Q: How does a small helical binder grip a patch of loops where greasy, polar and charged side chains sit together? The target is a Mycobacterium protein containing a mannosyl-glycoprotein endo-beta-N-acetylglucosamidase-like domain.

Target sequence: MSPLSSLGSLAPSQTNRRTAAVIPQPGGGNPLRGDFGALGKLTPDSTPGEVFAAVLAEAKARGYTLEEGLACAATMLQESSGNPRAVSSNGLWVGPFQQDTSYPGRSDPNTAIAEFFNRLDDKRASAGASSDIWKNIFWLQQRPGISTAEEAFSGGRQDYLTEIQSQLPRATQMYRDLSVVQERVRA

Starting 91-residue minibinder: SEELKEILKTSKEILYFLLDITYAIQEIIDPLEKLLKKYEEEGNNKEAIRRIKRLIKILEGAQKIVEKPEFKYVAINEEVEKLIKEEEANQ

In silico complex, binder last:
């Protein structure tokens, strides 16, 4: 269970919710397509769309599938609604992924996003990994010292998993909106 | 040096222990916050609401006490890492 979902994100949740279909490819899911730029250009004044795009940019650079990238973005939406300046009400969790004090440089959204993916990759490469990206994200967002994704899930508040997954339609719509904008600019 | 690497390992373990306490306290706060929200939506039990808010503030105060040594060990970890990197660069 991640306490971050119950800290109440200070950023207002904005949903541009429309139904969107994600069609996985046989044998491993859809590639994460699109030009989202690169992580490194966020500021405290960046919009939720810019933060979202930076999350997808980093996921793509690391070879994530569309499904995996959207799971990470949905988690960011649950934690902060894309607010690069998000701080929990008690001040203990900071940034787009609501990171604790063990995350160096977490007040910089670029550093915070990079470190989220660094730690997620470490967990996914470890013997404790799940084949389910959502369980690995759940594990990452728990207190430190938990050895496996299954241990984190069995010992945690499973509602947190449902909460981050509930953002998937919103993340999917934001992804589609970015793709439409990119096509108009290129055209 | 191997000594600095062992110091760093122990120092990181201490930071993670302190964070375990912060997260454990949050496991108490979270259901209290949900209960508070429910009572506020249901209406007018001002005494229960007041007492739950006070409990949350006491628990948040405990987290703030633990936060102080967390930041000290963040600083210790950063300084020991810097020393290790300086040793390796001087080879």
């Amino acid at each position: 269970m991640s306490p971050l979902s119950s800290l109440g994100s200070l950023a207002p949740s904005q949903t541009n919710r429309r139904t969107a279909a994600v069609i996985p490819q046989p044998g491993g899911g859809n590639p994460l397509r699109g030009d989202f730029g690169a992580l490194g250009k966020l500021t405290p004044d960046s919009t939720p769309g810019e933060v979202f795009a930076a999350v997808l940019a980093e996921a793509k650079a690391r070879g994530y599938t569309l499904e995996e990238g959207l799971a990470c973005a949905a988690t960011m939406l649950q934690e902060s609604s894309g607010n690069p300046r998000a701080v929990s009400s008690n001040g203990l969790w900071v940034g787009p992924f609501q990171q604790d004090t063990s995350y160096p440089g977490r007040s910089d959204p670029n550093t915070a996003i990079a470190e989220f993916f660094n730690r997620l990759d470490d967990k996914r490469a470890s013997a404790g990994a799940s084949s389910d990206i959502w369980k690995n994200i759940f594990w990452l967002q728990q207190r430190p010292g938990i050895s496996t994704a299954e241990e984190a899930f069995s010992g945690g508040r499973q509602d947190y998993l449902t909460e981050i997954q509930s953002q998937l339609p919103r993340a999917t719509q934001m992804y589609r909106d970015l793709s439409v904008v990119q096509e108009r600019v290129r055209a | 040096s191997e000594e600095l690497k062992e110091i760093l390992k122990t120092s990181k373990e201490i930071l993670y222990f302190l964070l375990d306490i912060t997260y454990a306290i949050q496991e108490i706060i979270d259901p209290l916050e949900k209960l508070l929200k429910k009572y506020e939506e249901e209406g007018n039990n001002k005494e229960a609401i007041r007492r739950i808010k006070r409990l949350i503030k006491i628990l948040e105060g405990a987290q703030k006490i633990v936060e102080k040594p967390e930041f000290k060990y963040v600083a210790i970890n950063e300084e020991v890492e810097k020393l290790i990197k300086e040793e390796e660069a001087n080879q």

A: All structures and outcomes here are computed, not measured. The binder's helix 1 lies against target W93, D100, S102, R143 and P144, while helix 2 meets target N90, L92 and T101. Each variant is made from and compared with the baseline, the best design so far.

Q: Is binding increased, decreased or unchanged by E27W with K34W?

A: Predicted binding is about unchanged, so the baseline stays. On helix 1, position 27 trades a faint contact with target R143 for one with G155. Position 34 loses a salt bridge to target D159 but also escapes the like charge of R157, effects that may cancel. The pose shifts.

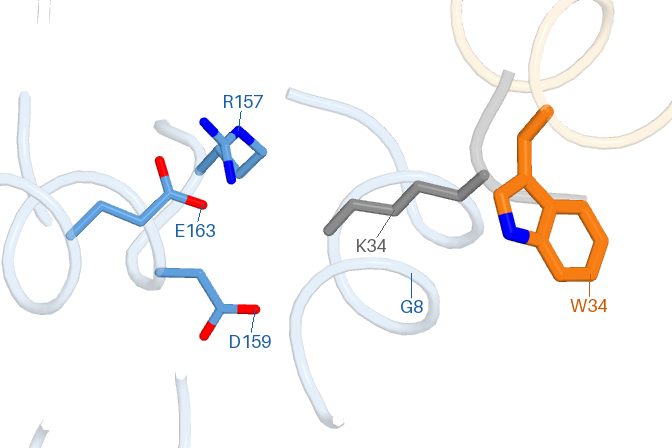
K34W near target R157 and D159, with the old side chain gray, the new one orange and target residues blue. Each close-up shows one of several predicted models, with close polar atoms joined by dashes; a bond that most other predictions lack is treated as absent in the text.

Q: How does Q63Y affect recognition of the target?

A: Predicted recognition suffers greatly. Binder Q63, on helix 2, hydrogen-bonds to target N90 and rests against L92. Tyrosine may be too bulky there, but the variant cannot be placed reliably.

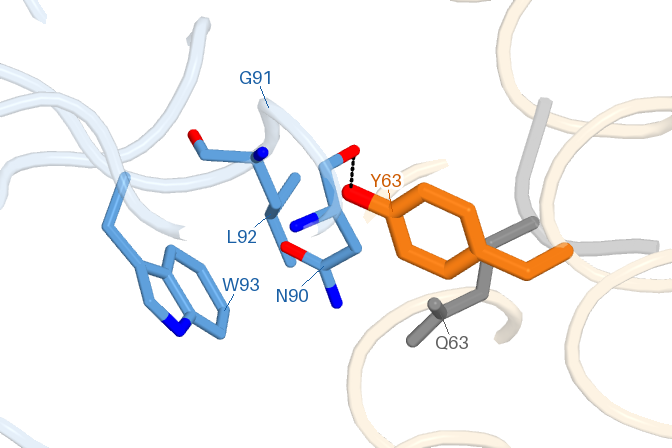
Q63Y near target N90, L92 and W93.

Q: Does D20S reduce affinity?

A: No, it raises predicted affinity and becomes the baseline. The helix 1 aspartate presses against target R143 without a salt bridge, whereas serine only grazes it. Possibly this avoids partly burying a poorly paired charge.

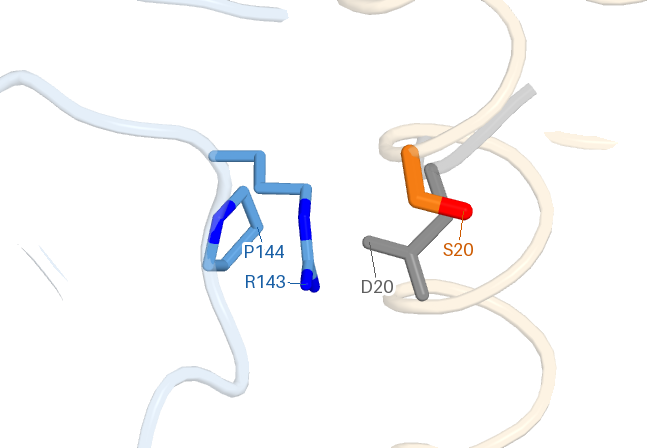
D20S beside target R143 and P144.

Q: How would you classify T22L with Q26I?

A: Modelled binding is sharply decreased. On the baseline's helix 1, T22 touches target W93 and Q26 hydrogen-bonds to target N90. Isoleucine's side chain cannot make that bond, but without a trustworthy pose the cause is uncertain.

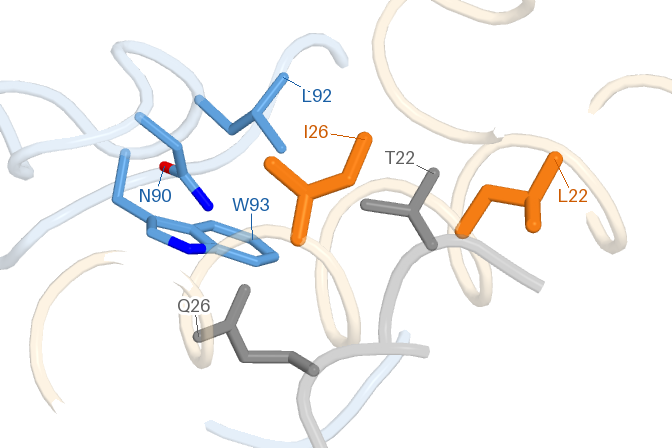
Q26I and T22L laid onto the earlier pose, near target N90, L92 and W93.

Q: What do Y16L, K64Y, V74R and E78V do to recognition?

A: It is predicted to suffer. Position 16 keeps target P144 but loses G145. On helix 2, Y64 drops a hydrogen bond to target N90's backbone, and V78 loses a faint contact with target P104. R74 bonds to target T101's backbone but approaches the like-charged R106, perhaps offsetting that gain.

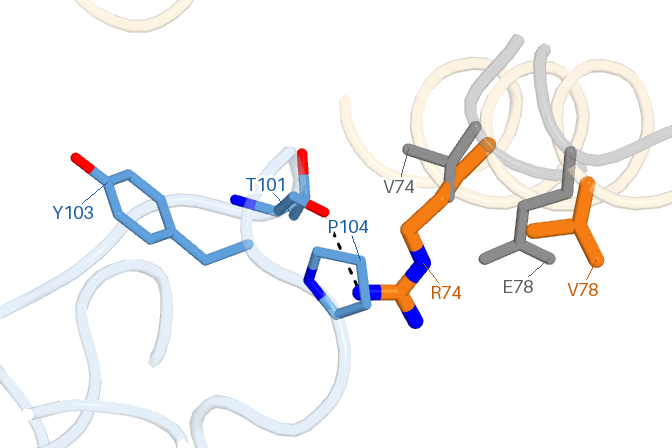
V74R and E78V near target T101 and P104.

Q: Do L15F and A24D reduce affinity?

A: No, computed affinity rises, and both join the baseline. On helix 1, F15 covers target T101 and S102, where leucine reaches only S102. D24 forms a salt bridge to target R143, where alanine has no steady contact. That arginine also gains bonds to binder E27 and the S20 backbone. Either substitution could be responsible.

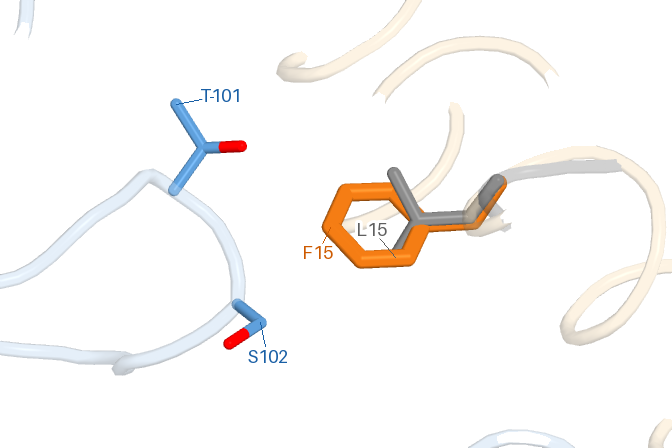
L15F near target T101 and S102, with the old binder laid onto the new pose.

Q: Does F71L increase binding, decrease it or leave it unchanged?

A: It leaves predicted binding about unchanged, and is not kept. Either side chain rests on target T101 from helix 2, so the ring seems dispensable. Binder K64 loses its bond to target N90.

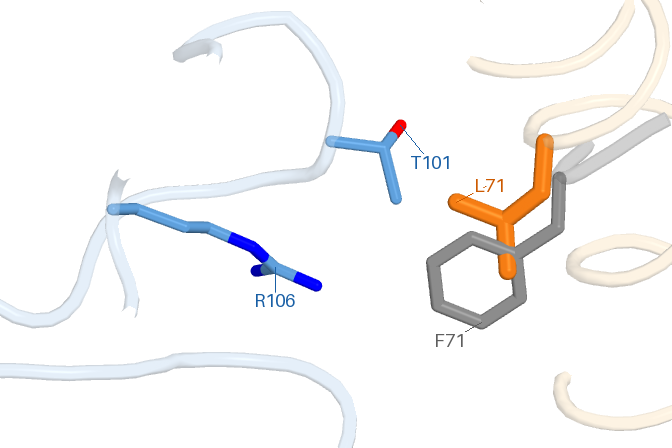
F71L near target T101 and R106.

Q: Could you help me understand recognition with Y16M, Y23A, E27D and E67M?

A: It suffers badly in the prediction. The original residues engage target L92, D100, S102, R106, R143 and P144, but the variant sits elsewhere, around target P169, T172 and R176. Losing binder Y23's ring and its hydrogen bond to target D100 may contribute.

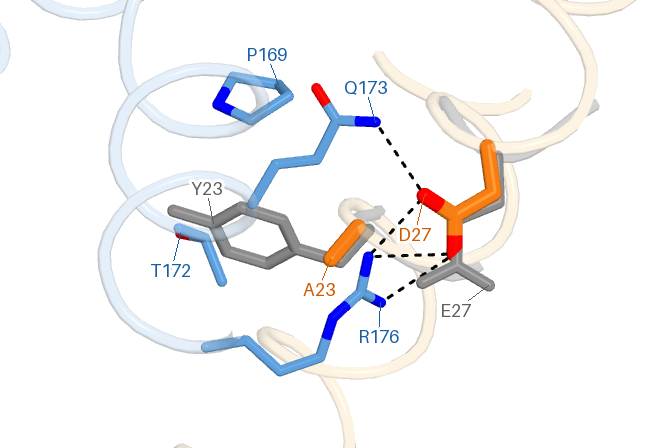
Y23A and E27D near target T172, Q173 and R176, with the old binder laid onto the new pose.

Q: Do Y23H and D24W lower affinity?

A: Yes, they lower modelled affinity. Binder H23 preserves the hydrogen bond to target D100. W24, however, merely leans on target R143 in place of a salt bridge, and binder S20's backbone bond disappears. New contacts between binder D30 and target R157 apparently do not compensate.

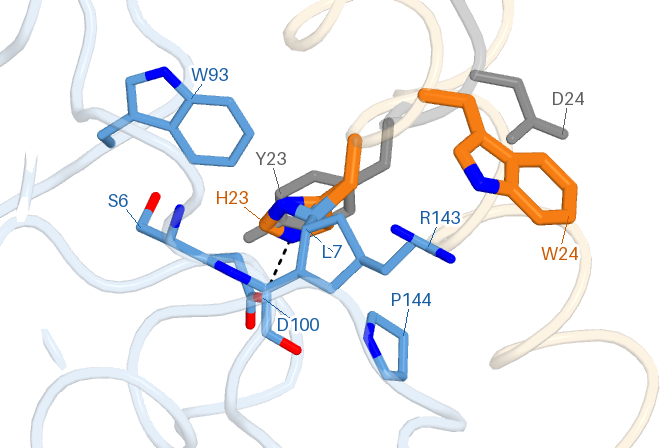
Y23H and D24W among target W93, D100, R143 and P144.

Q: Which way does binding go with F15M, D24L, E27D and E70D?

A: Predicted binding falls steeply. Binder M15 loses target T101, though D70 still hydrogen-bonds to it. The pose shifts, and positions 24 and 27 both give up salt bridges to target R143, plausibly because leucine is uncharged and aspartate is shorter than glutamate.

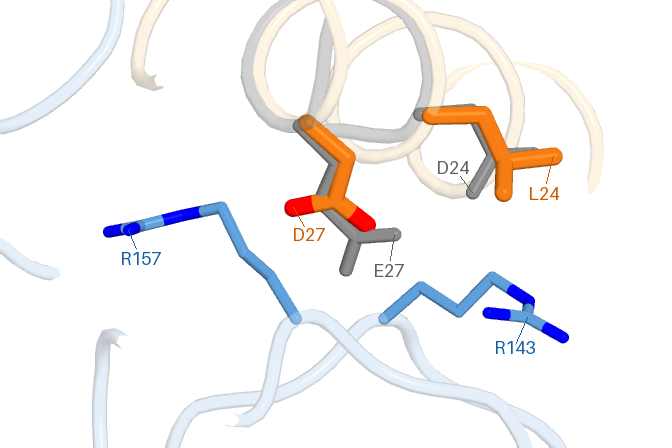
E27D and D24L near target R143 and R157, with the old binder laid onto the new pose.

Q: How does recognition fare with D24W and E60Q?

A: It is expected to suffer. On helix 2, Q60 touches target N90 as glutamate does, but W24 only brushes target R143. The lost salt bridge is a likely cause, although the pose also shifts and binder S20 and K64 lose hydrogen bonds.

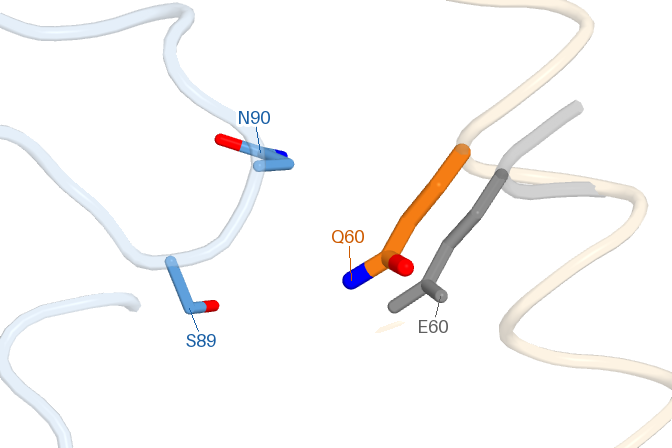
E60Q beside target S89 and N90.

Q: Do K12E, V66L, P69F and F71L reduce affinity?

A: No, predicted affinity rises, making this the baseline. Positions 12, 66 and 69 have no lasting target contact before or after. Binder L71 keeps its contact with target T101, and binder E70 now packs there too. Since F71L alone is about neutral, the others may help by changing the binder's own structure, but the contacts do not settle why.

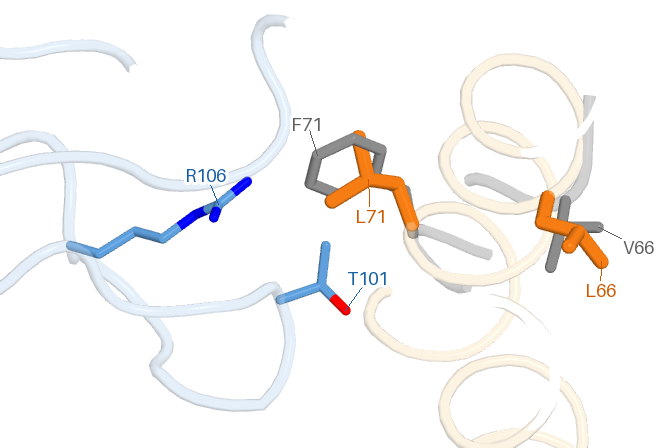
F71L and V66L with target T101 and R106.

Q: How would you classify L19M, Y23F, E70Q and E78D?

A: Computed binding is greatly decreased. Binder M19 retains target D100 and P144, but F23, lacking a hydroxyl, loses the bond to D100, along with its contact with target W93. Binder Q70 still bonds to target T101 without packing against it, and D78 loses a marginal contact. The hydroxyl is a suspect, but is not isolated.

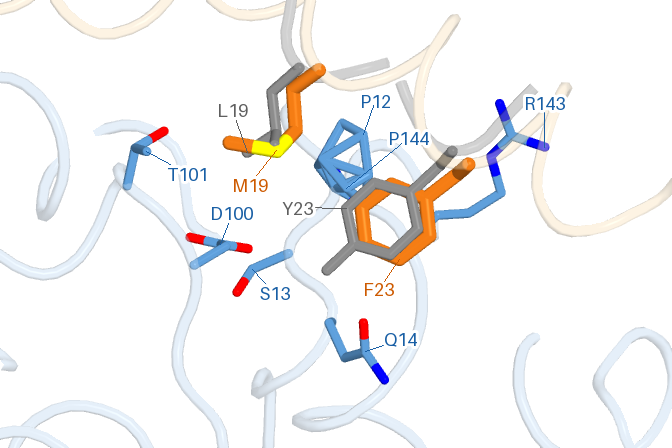
Y23F and L19M near target D100, R143 and P144.

Q: What happens to recognition with Y23K?

A: Modelled recognition suffers. Lysine replaces the hydrogen bond to target D100 with a salt bridge, but loses target P144. The pose shifts, and binder S20 and E27 lose their bonds to target R143. Charge pairing apparently cannot replace tyrosine's fit.

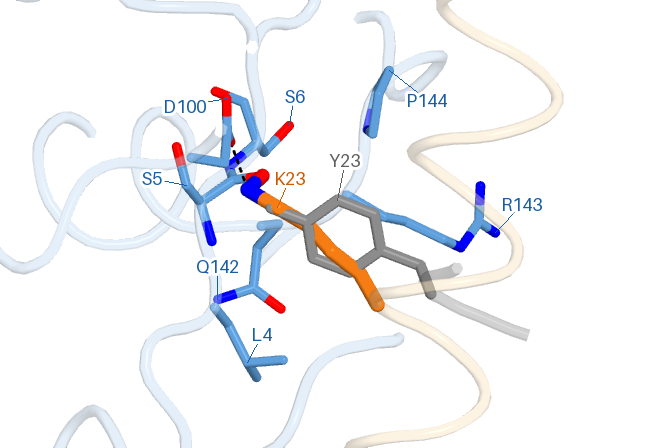
Y23K near target D100, R143 and P144.

Q: Do Y16V, Y23F, D24L and E70D weaken affinity?

A: Yes, predicted affinity drops sharply. Binder V16 loses target S102. F23 keeps its packing, but positions 23, 24 and 70 lose their polar bonds to target D100, R143 and T101 respectively, and the pose shifts. Greasy contact alone seems insufficient.

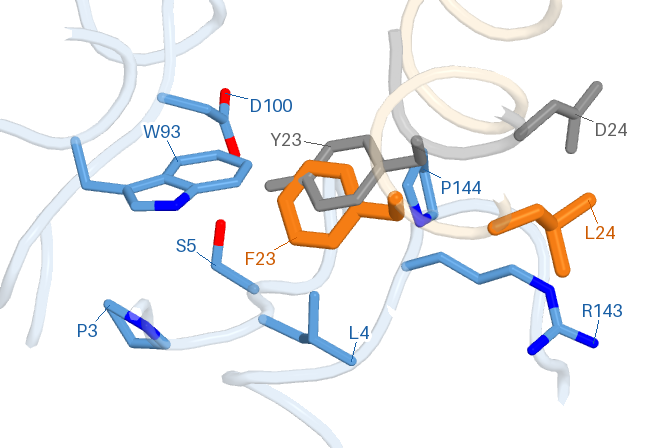
Y23F and D24L near target W93, D100 and R143.

Q: Is binding increased, decreased or unchanged by F15Y, Y16F, Y23E and V74L?

A: Predicted binding is heavily decreased, with no dependable pose. The original residues touch target W93, D100, T101, S102, R143 and P144. Binder E23 might repel D100, though that is only an inference.

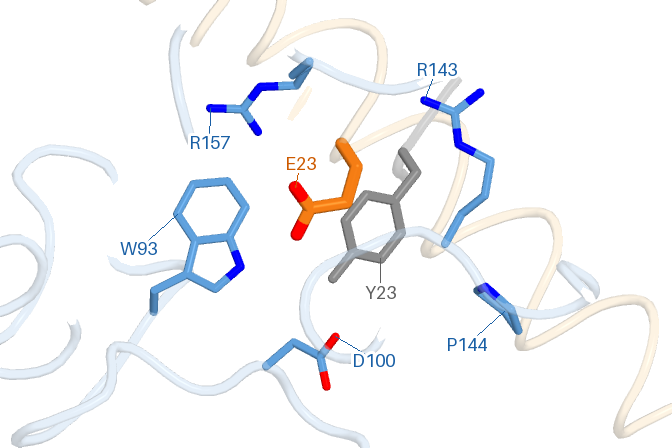
Y23E with target W93, D100, R143 and P144.

Q: Which design comes out best?

A: The one carrying K12E, L15F, D20S, A24D, V66L, P69F and F71L. It is predicted to bind far better than the start, with a confidently modelled interface.

Its sequence: SEELKEILKTSEEIFYFLLSITYDIQEIIDPLEKLLKKYEEEGNNKEAIRRIKRLIKILEGAQKILEKFELKYVAINEEVEKLIKEEEANQ

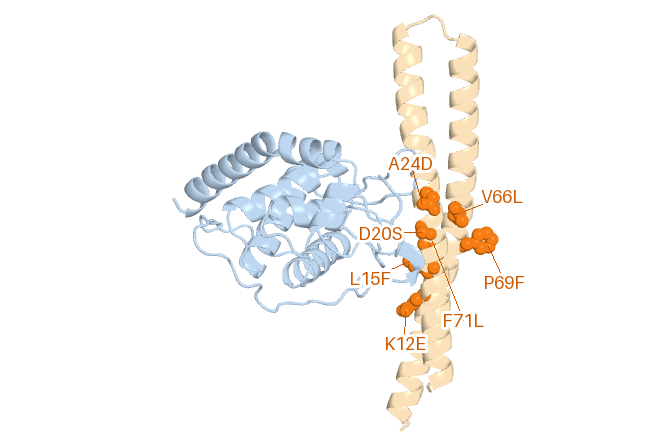
The final complex, with the target pale blue, the binder pale orange and side chains that differ from the start as orange spheres.

Q: What does this target want from a binder?

A: On helix 1, the predictions favor tyrosine at 23, packing among target W93, R143 and P144 while hydrogen-bonding to D100. Around target R143, they favor a small serine at 20 and acids at 24 and 27. Binder F15, Y16 and L19 supply aromatic and aliphatic packing. On helix 2, they favor Q63 against target L92, E67 paired with target R106, and E70 plus a hydrophobic residue at 71 against target T101.

They disfavor tyrosine at 63 and lysine at 23. Other replacements of binder Y23, greasy residues at 24, and T22L with Q26I also look best avoided, though that evidence comes only from combined substitutions.